Mutating a minibinder against an actinomycete dihydrofolate reductase family protein

The target was a dihydrofolate reductase family protein from Actinomycetes.

Target sequence: MSTRELVYFVAVSLDGFIAAPDGGYGDFTAEPELLHEFTDAFPSHVQRLAGVRVDRSRFDTVVMGWNTCTPALDEGIESPYAHLRQYVVASPGRRVGADVHLVHDAVATVRALKAEPSGTAIHLAGGGRLAGSLLDEIDRLVLKVSPVVLGDGVPLFGRAGYSPRPLRVLEQRRFGSGLTLVEAVPRR

Starting binder sequence: MKLTPREALVLFAELQNDLNDAFADGPKAIKEYEKYLDEVEKKYPDSEFVQEAVKYFRARVKRRK

All structures and binding outcomes here were predicted by computation, and none was measured.

1. The first variant changed binder Phe12 to Tyr, Asn20 to Ala and Ala53 to Lys, in a starting design with no reliable placement from which to read contacts. Together the mutations were predicted to make the binder more potent, and it became the incumbent. Tyr12 lay against target Leu35 and Phe42, while Lys53 grazed target Val46. Ala20 rested on target Asp27 and made a backbone-to-backbone hydrogen bond with target Gly26. Covering a hydrophobic patch and approaching the loop closely could both have helped.

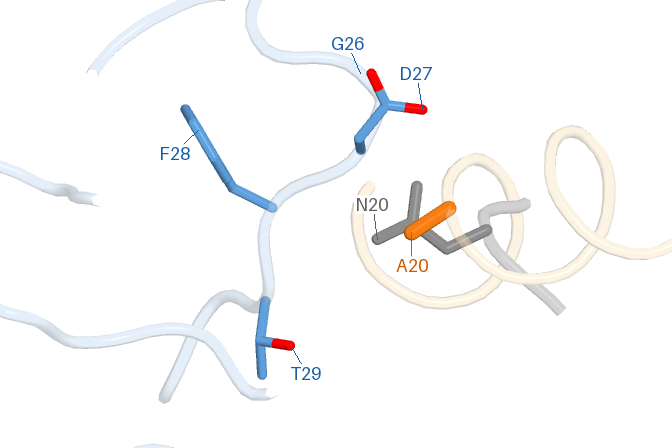
Binder Asn20 to Ala, with the old side chain gray, the new one orange, and target Gly26, Asp27, Phe28 and Thr29 blue. In every panel, a dashed line is a polar contact in that particular model; the discussion ignores those that don't recur across predictions.

2. Binder Pro5, which sat in the first helix against target Gly51 and Val52, was changed to Ile. With this mutation, the modelled grip was far looser than the incumbent's. The binder could no longer be placed reliably, perhaps because the compact proline ring had shaped the start of the helix or fitted where a branched side chain could not.

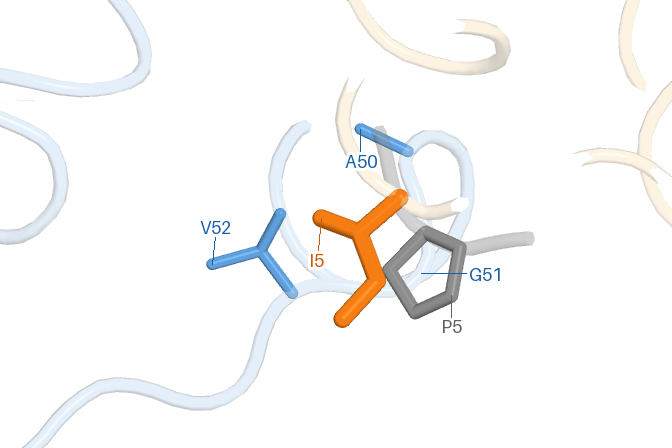
Binder Pro5 to Ile, with target Ala50, Gly51 and Val52.

3. This variant changed binder Ala20 to Lys, Arg60 to Thr, Arg63 to Lys and Arg64 to Asn. On the target, Ala20 had contacted Gly26 and Asp27, Arg60 had brushed Gly24 and Tyr25, Arg63 had just reached Asp22, and Arg64 had formed a salt bridge with Asp27. Predicted binding went down, and no convincing complex emerged. Losing the salt bridge or putting lysine beside the loop backbone might have been responsible.

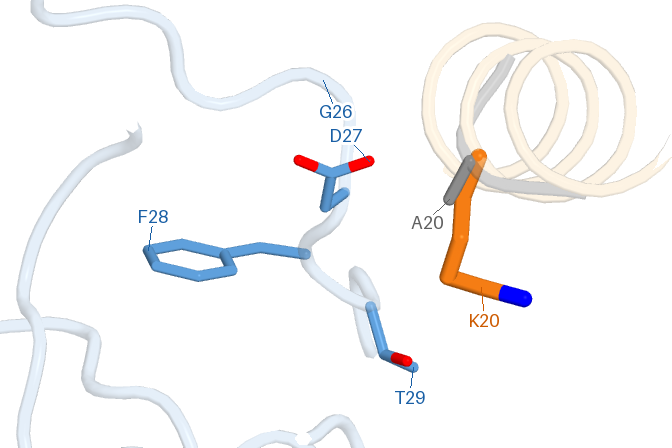
Binder Ala20 to Lys, with target Gly26 through Thr29.

4. Binder Glu48, lying in the third helix against target Leu49, was changed to Arg. Here computed binding stayed about where it was, and the incumbent was kept. Arg48 only skimmed the leucine. Tolerance of a charge reversal suggested that this position contributed little.

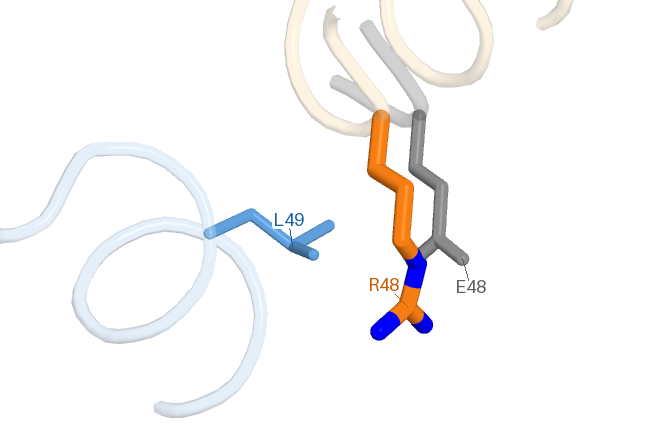
Binder Glu48 to Arg, with target Leu49.

5. The binder next took Tyr12 to Phe, Glu48 to Met, Glu52 to Asp and Arg60 to Lys. Tyr12 had touched target Leu35 and Phe42, both glutamates had met target Leu49, and Arg60 had grazed target Gly24 and Tyr25. The prediction showed much looser binding, with no dependable pose. Three mutations were conservative, but a lost hydroxyl, a shorter acid or a missing guanidinium could each have mattered.

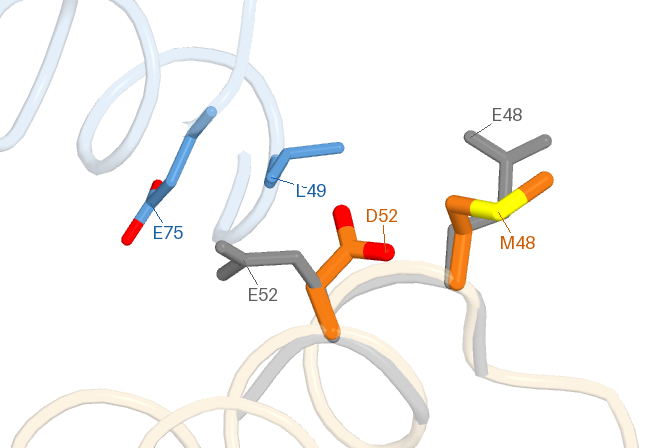
Binder Glu52 to Asp and Glu48 to Met, overlaid on the incumbent's pose, with target Leu49 and Glu75.

6. Binder Arg6, in the first helix and without a lasting target contact, was changed to Glu. The mutation left predicted potency about equal to the incumbent's and was not kept. Glu6 made only glancing contact with target His36, so it probably lay too far toward the rim for its charge to count.

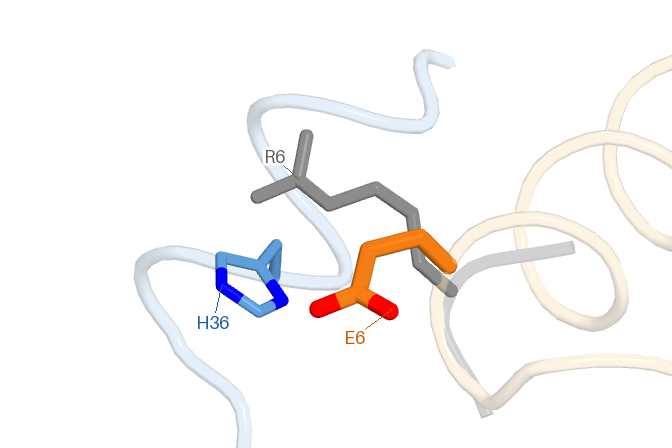
Binder Arg6 to Glu, with target His36.

7. Binder Glu52, which leaned on target Leu49 near the like charge of target Glu75, was changed to Asn. The variant was expected to grip about as tightly as the incumbent, which stayed. Asn52 preserved the leucine contact without the negative charge, suggesting that the repulsion had cost little.

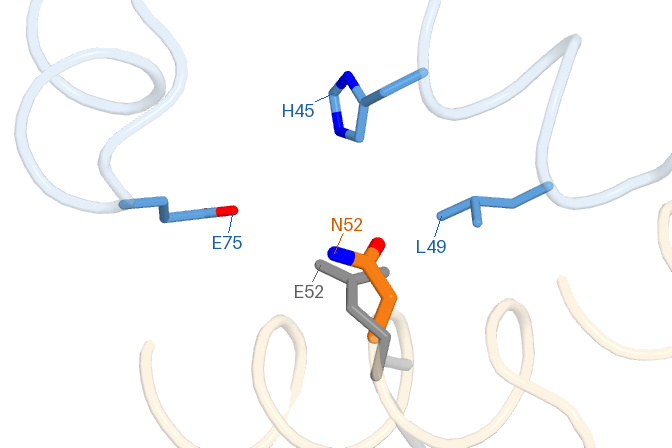
Binder Glu52 to Asn, with target His45, Leu49 and Glu75.

8. This variant combined binder Pro5 to Ala, Leu9 to Phe, Ala13 to Ser and Arg60 to Lys. On the target, Pro5 had met Gly51 and Val52, Leu9 had met His36 and Val52, Ala13 had rested on Ala30 and Pro32, and Arg60 had brushed Gly24 and Tyr25. Computed binding fell sharply, and the binder's position became uncertain. Added bulk at position 9 or polarity at 13 may have spoiled a close nonpolar fit, though neither was tested alone.

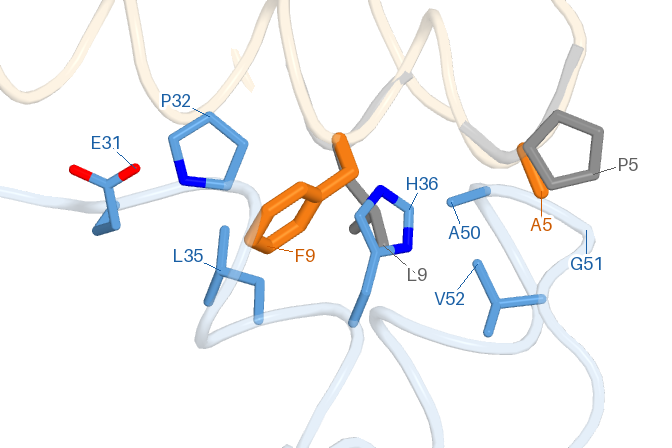
Binder Leu9 to Phe and Pro5 to Ala, overlaid on the incumbent's pose, with target residues including Pro32, Leu35, His36, Gly51 and Val52.

9. Binder Ala20, in contact with target Gly26 and Asp27, was changed back to Asn. Predicted binding got worse, and no trustworthy pose remained. This single reversion showed that Ala20 had contributed to the first variant's gain. A polar amide may have been awkward to accommodate so near the target's backbone.

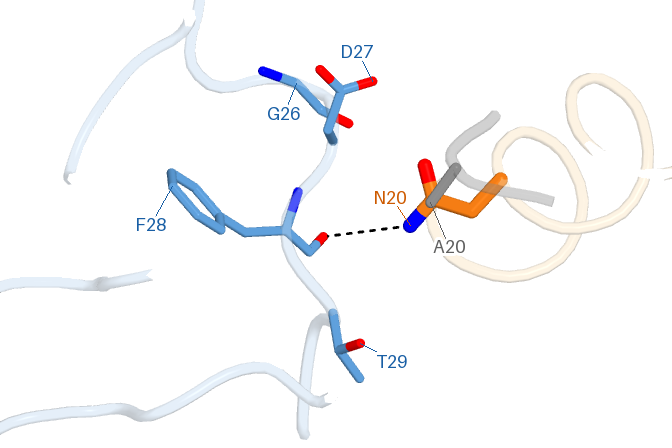
Binder Ala20 to Asn, with target Gly26 through Thr29.

10. Binder Arg6 to Ile was paired with Arg60 to Lys. Arg6 had no steady partner, while Arg60 had lightly touched target Gly24 and Tyr25. Modelled binding was far looser, with no well-defined complex, which those sparse contacts did not explain. All three variants carrying Lys60 had fared badly, making it a suspect, but it was never isolated.

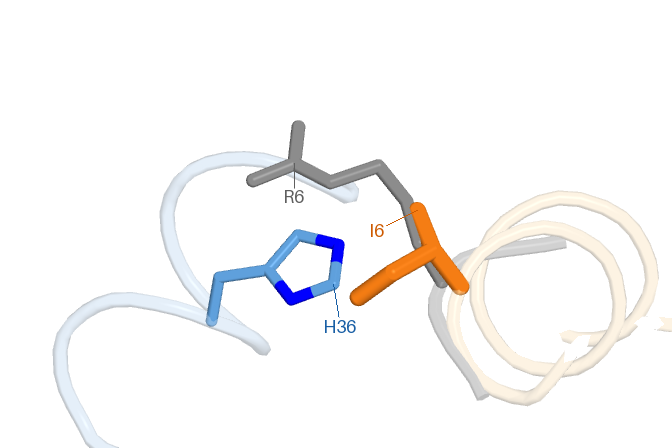
Binder Arg6 to Ile, overlaid on the incumbent's pose, with target His36.

11. The next binder mutations were Leu9 to Val, Asn17 to Asp and Glu48 to Met. Leu9 had contacted target His36 and Val52, Asn17 had hydrogen-bonded to the backbone of target Ala30, and Glu48 had met target Leu49. They were predicted to make the binder much less potent, and its placement was unresolved. Valine has less reach than leucine, and aspartate trades a hydrogen-bond donor for a charge near an acidic stretch of the target; either might have hurt.

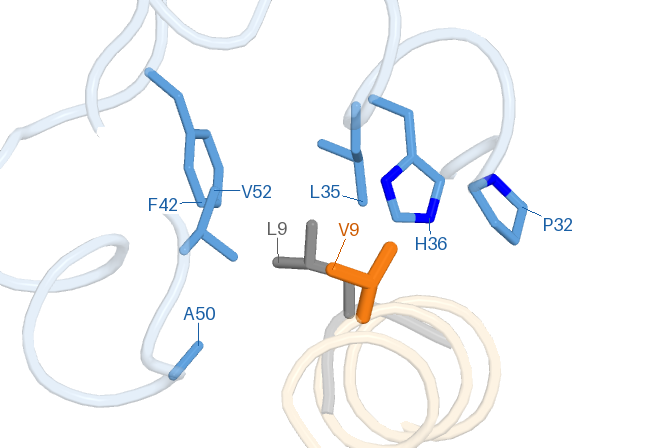
Binder Leu9 to Val, overlaid on the incumbent's pose, with target residues including Pro32, Leu35, His36 and Val52.

12. This variant changed binder Ala8 to Leu, Tyr12 to Phe, Phe49 to Val and Arg64 to Glu. On the target, Ala8 had touched Ala50, Tyr12 had touched Leu35 and Phe42, Phe49 had covered Leu49 and Ala50, and Arg64 had paired with Asp27. The computed grip was far looser than the incumbent's, with no credible pose. Turning a salt bridge into a repulsion was a plausible cause, as was disturbed packing around target Ala50.

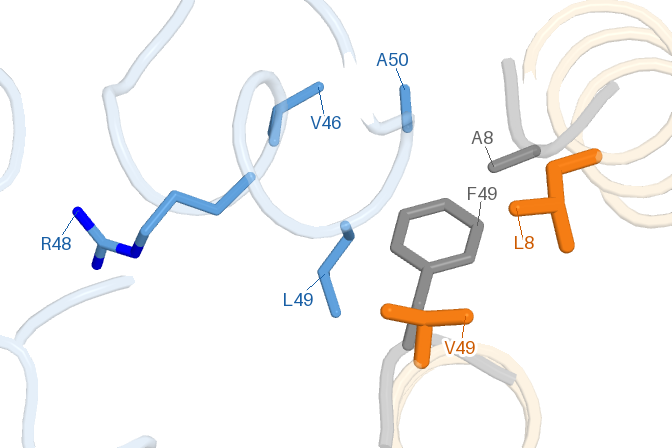
Binder Phe49 to Val and Ala8 to Leu, with target Val46, Arg48, Leu49 and Ala50.

13. Binder Ala20, against target Gly26 and Asp27, was changed to Leu. Predicted binding went up, and this variant became the incumbent. Leu20 still touched target Asp27 but lost the backbone bond to target Gly26, which binder Arg60 now contacted and hydrogen-bonded instead. Binder Gln16 lost its bond to target Tyr25, binder Phe23 left target Gly26, and binder Glu52 was no longer near target Glu75. The gain may have come from this rearrangement around a larger nonpolar side chain.

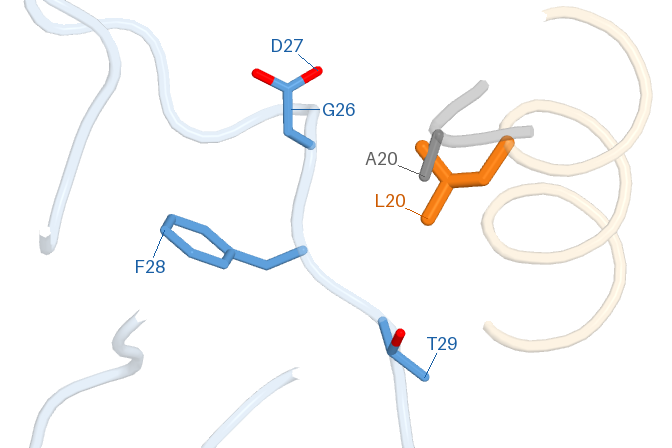
Binder Ala20 to Leu, with target Gly26 through Thr29.

14. Binder Arg60, now lying against target Gly26 and bonded to its backbone, was changed to Met. In the model, binding got worse, so the incumbent stayed. Met60 kept the contact but could not donate the hydrogen bond, which probably mattered while position 20 made none.

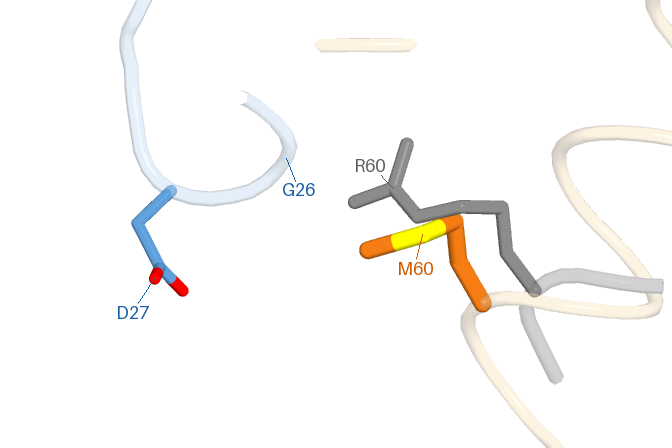
Binder Arg60 to Met, with target Gly26 and Asp27.

15. Binder Leu20 to Ala was combined with Arg60 to Met; the old residues had contacted target Asp27 and Gly26, respectively. The prediction showed tighter binding, giving a new incumbent. Ala20 regained its backbone bond to target Gly26, and Met60 lay across target Tyr25 and Gly26. Binder Gln16 again bonded to the backbone of target Tyr25, and binder Leu19 and Phe23 closed onto target Gly26. Methionine had thus hurt with Leu20 but helped with Ala20, probably because alanine let the loop come close enough to restore those bonds.

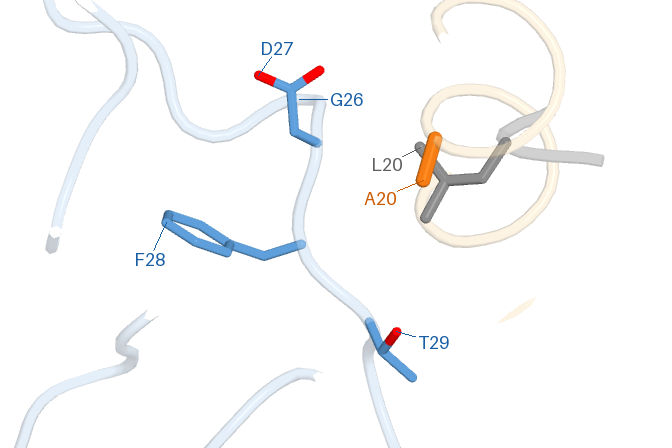
Binder Leu20 to Ala, with target Gly26 through Thr29.

16. This variant changed binder Ala8 to Val, Val10 to Met, Lys35 to Glu and Phe49 to Asn. Ala8 had touched target Ala50, Val10 target Pro32, and Phe49 target Leu49 and Ala50; Lys35, in the second helix, had no steady contact. The mutations were predicted to make the binder more potent, and all were kept. Asn49 hydrogen-bonded to the backbone of target Arg48 and Leu49, Val8 grazed target Leu49 through Gly51, Met10 stayed on target Pro32, and Glu35 remained unengaged. Binder Tyr12 gained target Val46 and Leu49, binder Leu9 exchanged target His36 for Pro32, and binder Pro5 lost its contacts. Asn49 may have satisfied exposed backbone at the end of a target helix, but no single mutation could be credited.

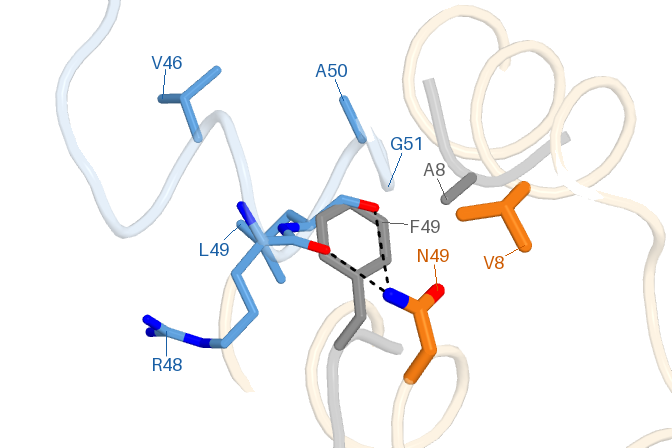
Binder Phe49 to Asn and Ala8 to Val, with target Val46 and Arg48 through Gly51.

Variant 16 was the best overall, with a confidently modelled interface and far better predicted binding than the start. It carried Val8, Met10, Tyr12, Ala20, Glu35, Asn49, Lys53 and Met60.

Final binder sequence: MKLTPREVLMLYAELQNDLADAFADGPKAIKEYEEYLDEVEKKYPDSENVQEKVKYFRAMVKRRK

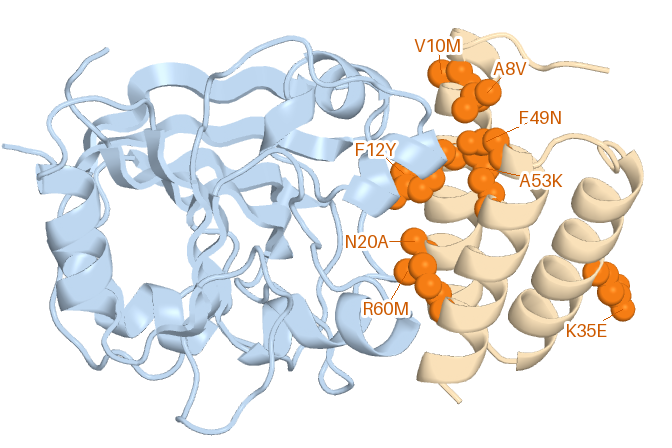
The whole final complex, with the target pale blue, the binder pale orange and side chains that differ from the start as orange spheres.

The predictions favored a largely nonpolar face on the binder's first helix: Leu9, Met10 and Ala13 around target Pro32, and Tyr12 against target Leu35, Val46, Leu49 and Ala50. Further along, they favored the amides of binder Gln16 and Asn17 for bonding to the target's loop backbone between Tyr25 and Ala30, with binder Phe23 and a small Ala20 at target Gly26. Ala20 did best alongside Met60.

On the third helix, the favored design bonded binder Asn49 and Lys53 to the backbone around target Leu49 and laid binder Tyr56 against target His45 and Leu49. Salt bridges joined binder Glu52 to target Arg48, and binder Arg64 to target Asp22 and Asp27. Binder positions 6 and 48 tolerated charge reversal. Within the binder, the predictions argued against Ile5, Asn20, and Met60 paired with Leu20. Less certainly, since they came only in combinations, they also disfavored Lys60, Asp17 and replacing Leu9, Tyr12 or Arg64.